Client: The target is acyl carrier protein from Actinomycetota.

Target sequence: MIEPRVIQLDREATLALSQILGIMLDQLFELEASQGWSTEHIIDLDARLVDSLESESITLGINDAALLLQGMAFTELMSVDLPWFETVQWVTDFVTSELRQHWSDQEWLTFTS

Starting minibinder: NNEEGLSPEERKLLRRPRRHRLKQWIKYYEFKETNGMATTPEAKKVLAEIKSTIEEIIAANSPDIDINKLRKITGLYFLLIGLILEAKAAQ

This is the structural model for those sequences.
């Protein structure tokens, strides 16, 4: 049982993550079988992100964090030639560090095996 | 994301995620407006274009939201985020 964590996310990071989840929703038919993304999981997480805007605090399970990490990696790859690539890089650098530090290396290994 | 090969069942499945995105974009637009987060002329211009594009989707009144408008709004929101962060860094 890997416990959820309370994560502090400012409003700009939260908005950027919501847009990343939207990009994942645009790709579901192309990537659903190969990536294992759930439409229901993405929609639920996005609603929770938006609900967290005012408090700047969200409770995430490790499965939520993993979905966001995958979305950030995918979005960075898709945006490399676009004028907003630098913003995606900022989100990826900052949020990846914040998410990965909330669970131990063993917890991450257990979740991915 | 070429939609020409989508079955009727696939088109129907896209309606819920795309309506969700629209609902979230309206909430974000209202939050940004209410909280004055777009402070520079450049940021305000981007926010106004987001609003205009959302209004185009609503005016079309179609069960199927155009993927090209979805991609446009996504990019505009990332540009807006970048402009807000630049303004904060200049302070």
């Amino acid at each position: 049982m890997i416990e959820p964590r309370v994560i502090q996310l400012d409003r700009e990071a939260t908005l950027a993550l919501s847009q990343i989840l939207g990009i994942m929703l645009d790709q579901l038919f192309e990537l659903e079988a190969s990536q294992g993304w759930s439409t229901e999981h993405i929609i639920d997480l996005d609603a929770r992100l938006v609900d967290s805007l005012e408090s700047e605090s969200i409770t995430l399970g490790i499965n939520d964090a993993a979905l966001l990490l995958q979305g950030m990696a995918f979005t960075e790859l898709m945006s490399v030639d676009l004028p907003w690539f630098e913003t995606v890089q900022w989100v990826t650098d900052f949020v990846t560090s914040e998410l990965r530090q909330h669970w131990s290396d063993q917890e991450w290994l257990t979740f991915t095996s | 994301n070429n939609e020409e090969g989508l079955s009727p069942e696939e088109r129907k499945l896209l309606r819920r995620p795309r309506r969700h995105r629209l609902k979230q974009w309206i909430k974000y637009y209202e939050f940004k407006e209410t909280n004055g987060m777009a402070t520079t002329p450049e940021a305000k211009k981007v926010l106004a274009e987001i609003k205009s594009t959302i209004e185009e989707i609503i005016a079309a009144n179609s069960p199927d939201i155009d993927i090209n408008k979805l991609r446009k709004i996504t990019g505009l929101y990332f540009l807006l985020i970048g402009l807000i962060l630049e303004a904060k860094a200049a302070q």

Consultant: All structures and binding effects here are predictions; none of these binders has been made or assayed.

Client: Round one puts serine in place of the binder's Tyr28, which hydrogen-bonds to the target's Thr14 backbone and lies against Leu15, Ser18, Val50 and Leu53. What happens?

Consultant: Predicted affinity is far lower, and no reliable binding pose emerges. Serine probably cannot fill the space the ring leaves.

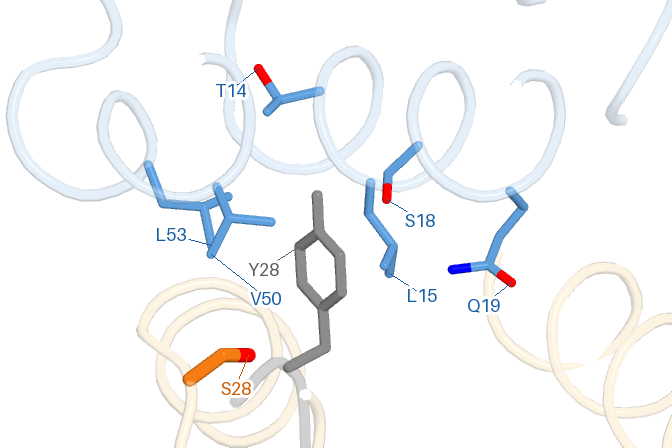
Serine in place of Tyr28 near target Leu15 and Val50, with the old side chain gray, the new orange and target residues blue. Dashes in these pictures mark polar contacts in a single prediction; the discussion ignores those that don't recur across predictions.

Client: What about isoleucine in place of Gly75, which grazes target Trp84, with valine in place of Ile81, which contacts target Leu15, Ala16 and Thr87?

Consultant: The modelled interaction gets much weaker, with no dependable pose. Crowding at 75 or lost packing at 81 could be responsible.

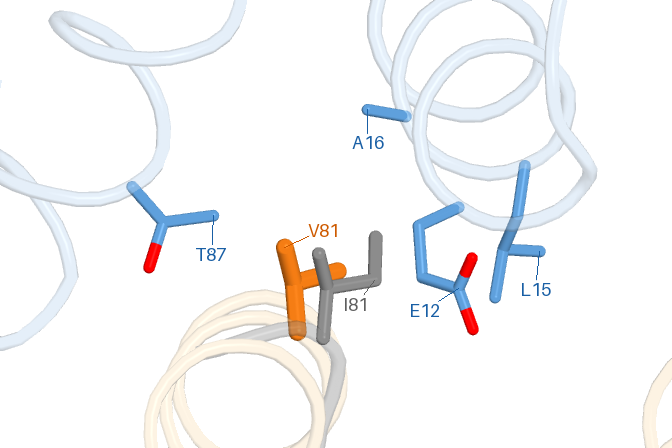
Valine in place of Ile81, near target Leu15, Ala16 and Thr87.

Client: Next come methionine in place of Leu14, which touches target Phe29, and alanine in place of Phe78, which nestles among target Ala16, Gln19, Trp84, Thr87 and Val88.

Consultant: The pair is far inferior by the score and cannot be placed confidently. I suspect the missing ring, though neither mutation is isolated.

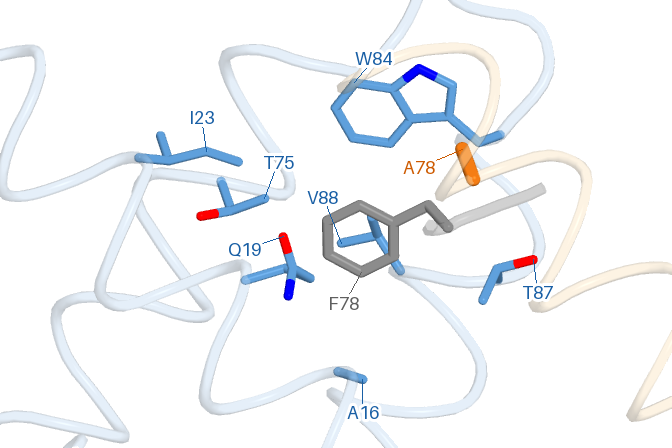
Alanine in place of Phe78, near target Trp84, Thr87 and Val88.

Client: And tyrosine in place of Phe78 alone, in that same pocket?

Consultant: Predicted affinity drops steeply, and the pose is uncertain. The largely nonpolar pocket may have no room or partner for a hydroxyl.

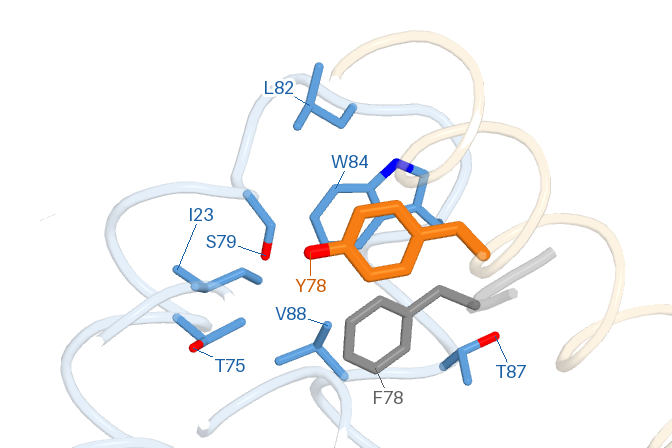
Tyrosine in place of Phe78, near target Ile23, Thr75 and Trp84.

Client: How does tryptophan fare in place of Arg16, which forms a salt bridge with target Glu40?

Consultant: The modelled interaction is much weaker. Tryptophan leans on target Ile43 instead; binder Arg71 pairs with target Glu30, while binder Phe31 leaves target Leu53. The bulky ring may shift how the binder sits.

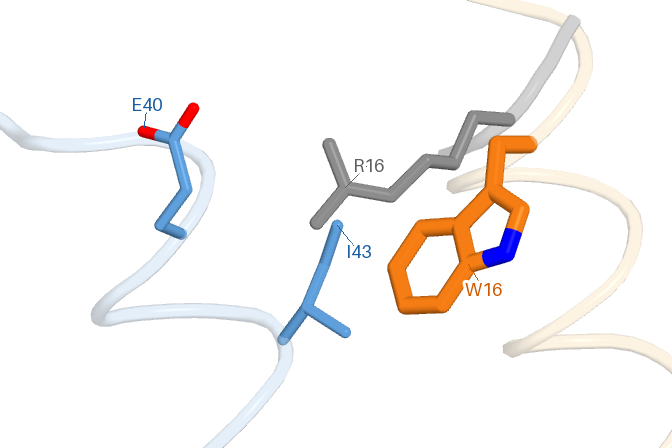
Tryptophan in place of Arg16, beside target Glu40 and Ile43.

Client: Round six has lysine in place of Gln24, which rests against target Val50.

Consultant: It ranks far below the incumbent, still the starting design, and yields no trustworthy pose. Perhaps a longer, charged side chain fits poorly beside that valine.

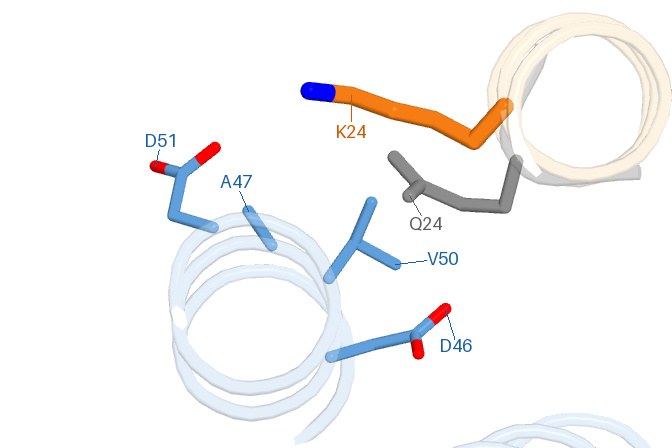
Lysine in place of Gln24, near target Asp46 and Val50.

Client: What of threonine in place of Ile84 and alanine in place of Leu85? Both original residues touch target Glu12, and the leucine also meets target Trp90.

Consultant: Predicted affinity is much lower, with no convincing pose. The smaller side chains likely give up packing, but their shares cannot be separated.

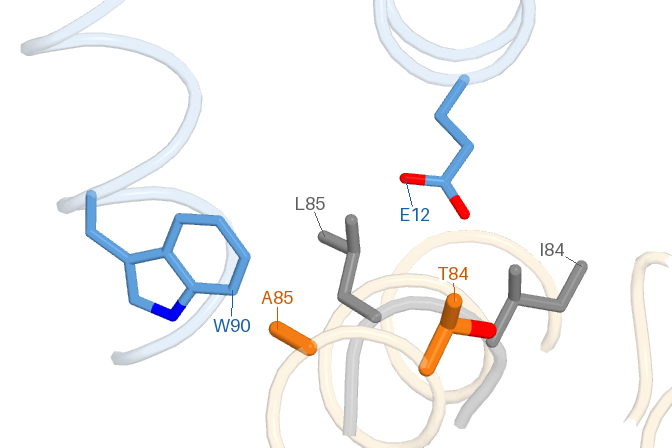
Threonine in place of Ile84 and alanine in place of Leu85, near target Glu12 and Trp90.

Client: Round eight combines serine in place of Tyr28, whose ring spans target Leu15 to Val50, with lysine in place of Thr34, which has no consistent target contact.

Consultant: The modelled interaction gets much stronger, and this becomes the incumbent. Ser28 only brushes target Leu15, but Lys34 forms a salt bridge with target Glu54. Binder Lys27, Arg21 and Lys32 gain contacts with target Asp51, Gln19 and Leu15, respectively. Since the serine alone fares badly, the lysine makes the difference here, plausibly by drawing the first helix toward the acidic patch.

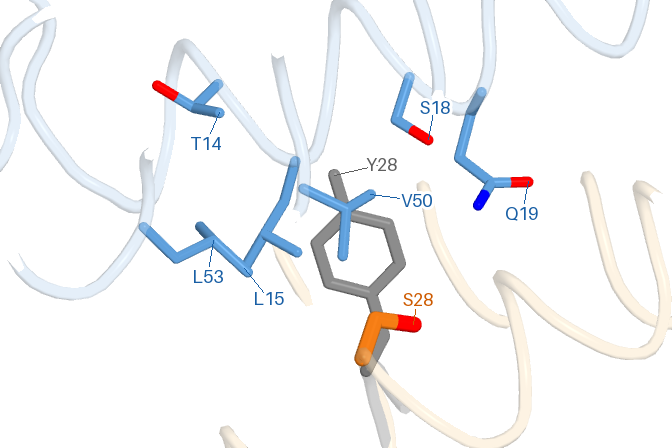
Serine in place of Tyr28, near target Leu15, Val50 and Leu53.

Client: On that design, try histidine in place of Lys27, which touches target Val50 and pairs with Asp51, plus phenylalanine in place of Met37, a loop residue against target Glu12 and Leu15.

Consultant: That is far inferior by the score. His27 keeps Val50 and Phe37 meets target Arg11 and Glu12, but the salt bridges to target Asp51 and Glu54 vanish. Lost charge pairing is a likely cause, although either mutation could contribute.

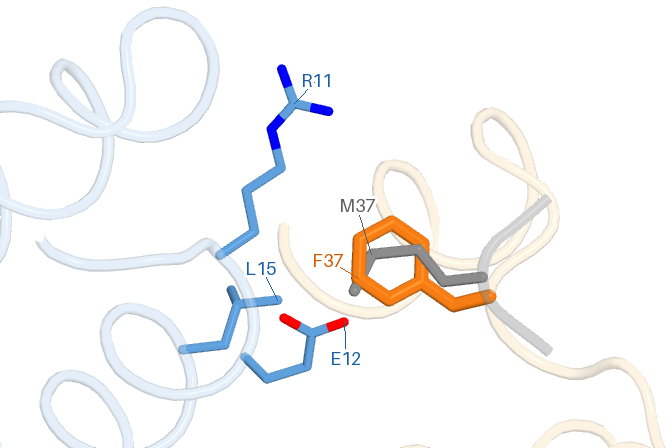
Phenylalanine in place of Met37, near target Arg11, Glu12 and Leu15.

Client: And valine in place of Lys32, which lies against target Leu15?

Consultant: Predicted affinity is higher, so Val32 joins Ser28 and Lys34 in the incumbent. It keeps the Leu15 contact, which binder Met37 loses. A compact nonpolar group probably suits that leucine better than a flexible, charged one.

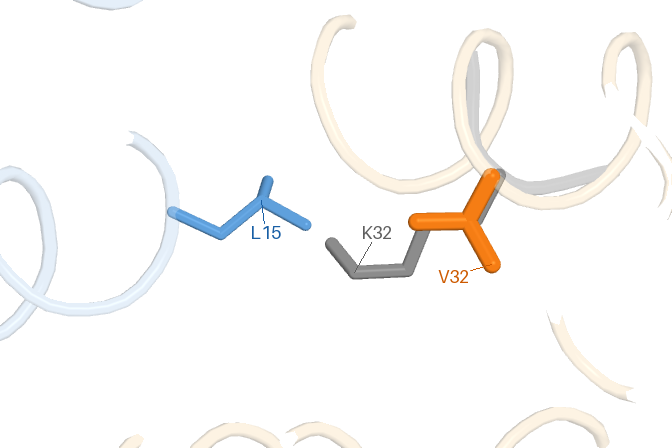
Valine in place of Lys32, beside target Leu15.

Client: What about phenylalanine in place of Tyr77, which sits against target Gln19?

Consultant: The two are about level by the score, so the incumbent stays. The ring still meets Gln19, suggesting that the hydroxyl adds little.

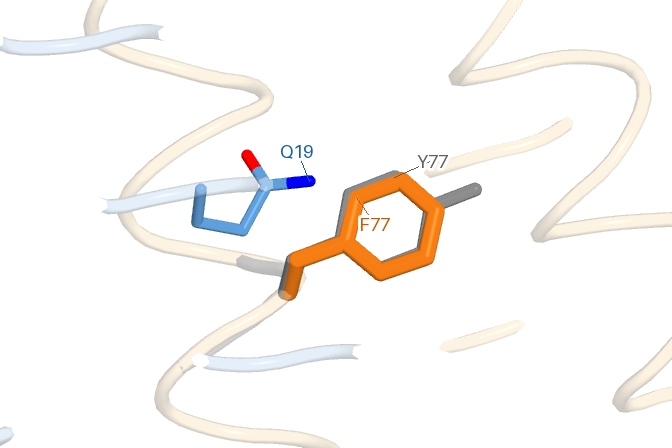
Phenylalanine in place of Tyr77, beside target Gln19.

Client: Round twelve puts leucine in place of Trp25, which hydrogen-bonds to target Gln19, and serine in place of Thr74, which touches target Ile23.

Consultant: Predicted affinity hardly moves, and neither is kept. Leu25 scarcely reaches Gln19, but Ser74 now hydrogen-bonds to it, possibly compensating.

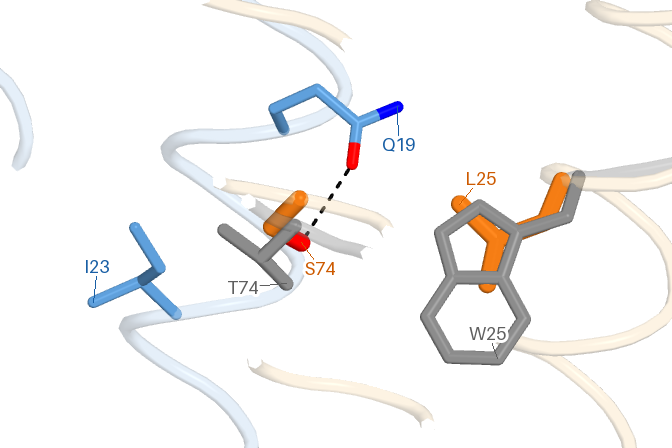
Leucine in place of Trp25 and serine in place of Thr74, near target Gln19 and Ile23.

Client: Consider lysine in place of Ile67, which contacts target Asp26, with asparagine in place of Phe78, the ring in the target's Trp84 pocket.

Consultant: The modelled interaction gets weaker. Lys67 finds no steady partner, and Asn78 retains only Trp84. An underfilled pocket would fit the earlier rounds, though the lysine may share the blame.

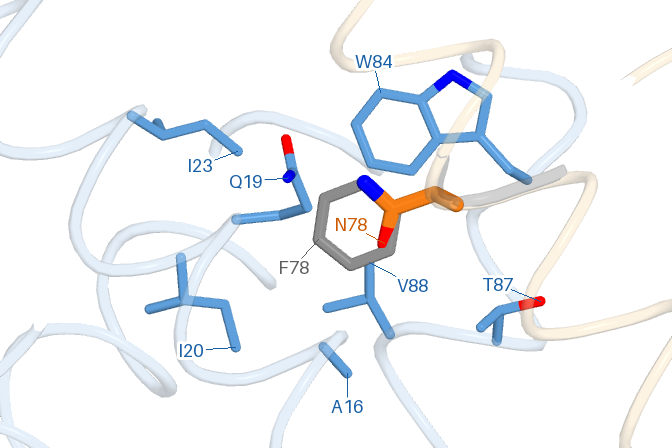
Asparagine in place of Phe78, near target Ala16, Trp84 and Val88.

Client: How about histidine in place of Pro17, which rests on target Leu25 and Leu28?

Consultant: It roughly ties with the incumbent and is not carried forward. Histidine keeps both contacts, reaches target Phe29, and hydrogen-bonds to target Thr39 and the Leu25 backbone. The contacts do not explain why no gain follows.

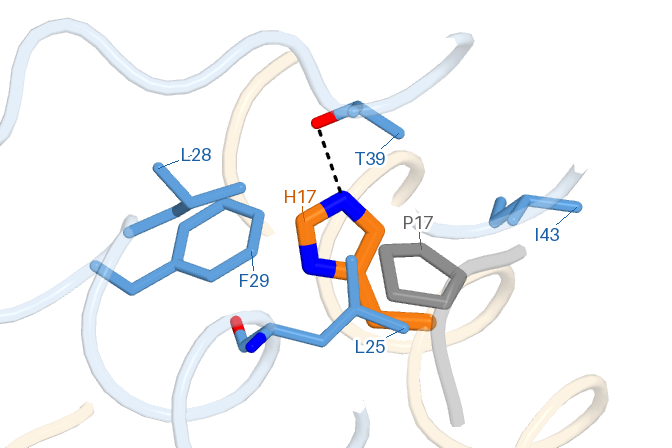
Histidine in place of Pro17, near target Leu25, Phe29 and Thr39.

Client: And valine in place of His20, which touches target Ile43 and hydrogen-bonds to Asp46?

Consultant: The modelled interaction is essentially unchanged, and the incumbent stands. Valine holds only Ile43, so the hydrogen bond seems dispensable.

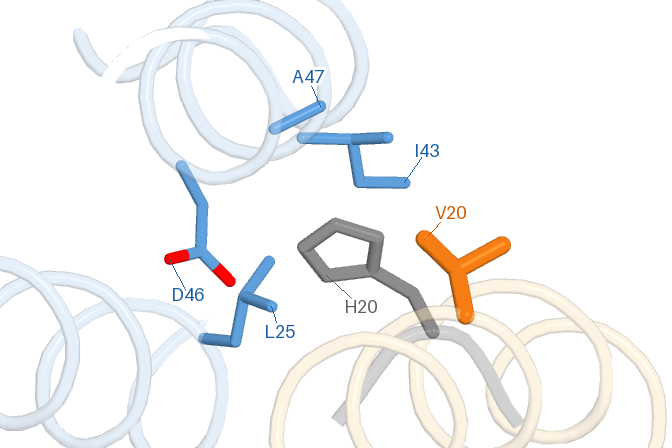
Valine in place of His20, near target Ile43 and Asp46.

Client: What follows from lysine in place of Arg16, the partner of target Glu40, with isoleucine in place of Leu79, which contacts target Pro83 and Trp84?

Consultant: Predicted affinity is about the same, and neither is adopted. Lys16 trades the salt bridge for target Ile43, while Ile79 keeps Trp84. This suggests that tryptophan's earlier cost comes more from bulk than from the lost bridge.

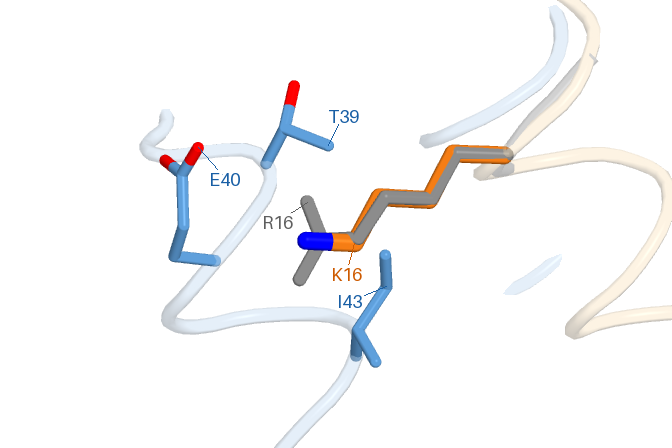
Lysine in place of Arg16, near target Glu40 and Ile43.

Client: Which design ranks highest?

Consultant: The one with serine in place of Tyr28, valine in place of Lys32 and lysine in place of Thr34. Its predicted affinity is far above the start's, and its interface is modelled with confidence.

Its sequence: NNEEGLSPEERKLLRRPRRHRLKQWIKSYEFVEKNGMATTPEAKKVLAEIKSTIEEIIAANSPDIDINKLRKITGLYFLLIGLILEAKAAQ

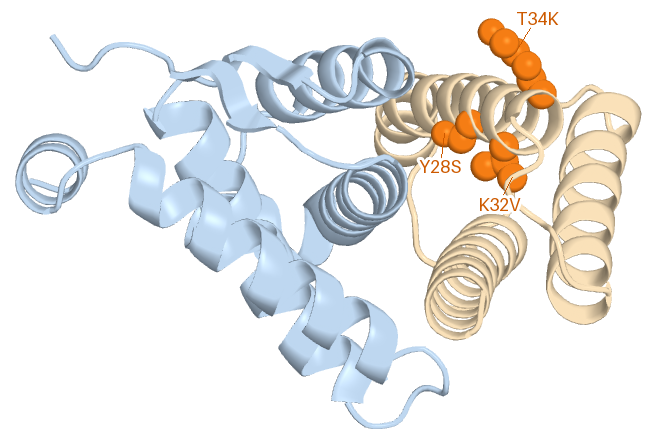
The whole final complex, with the target pale blue, the binder pale orange and side chains that differ from the start as orange spheres.

Client: So what does this target want from a binder?

Consultant: On the binder's third helix, the predictions favor phenylalanine at 78, in the pocket by target Trp84. They also support glycine at 75 and large aliphatic residues at 81, 84 and 85, though only through paired mutations.

On the first helix, they favor glutamine at 24, valine at 32 against target Leu15, and lysines at 27 and 34 toward target Asp51 and Glu54. The Glu54 bridge is not among the final design's steady contacts, however, and Ser28 is supported only alongside Lys34.

Binder positions 17, 20, 25, 74, 77 and 79 tolerate the substitutions tried. The predictions argue against a smaller or more polar residue at 78, tryptophan at 16 and lysine at 24.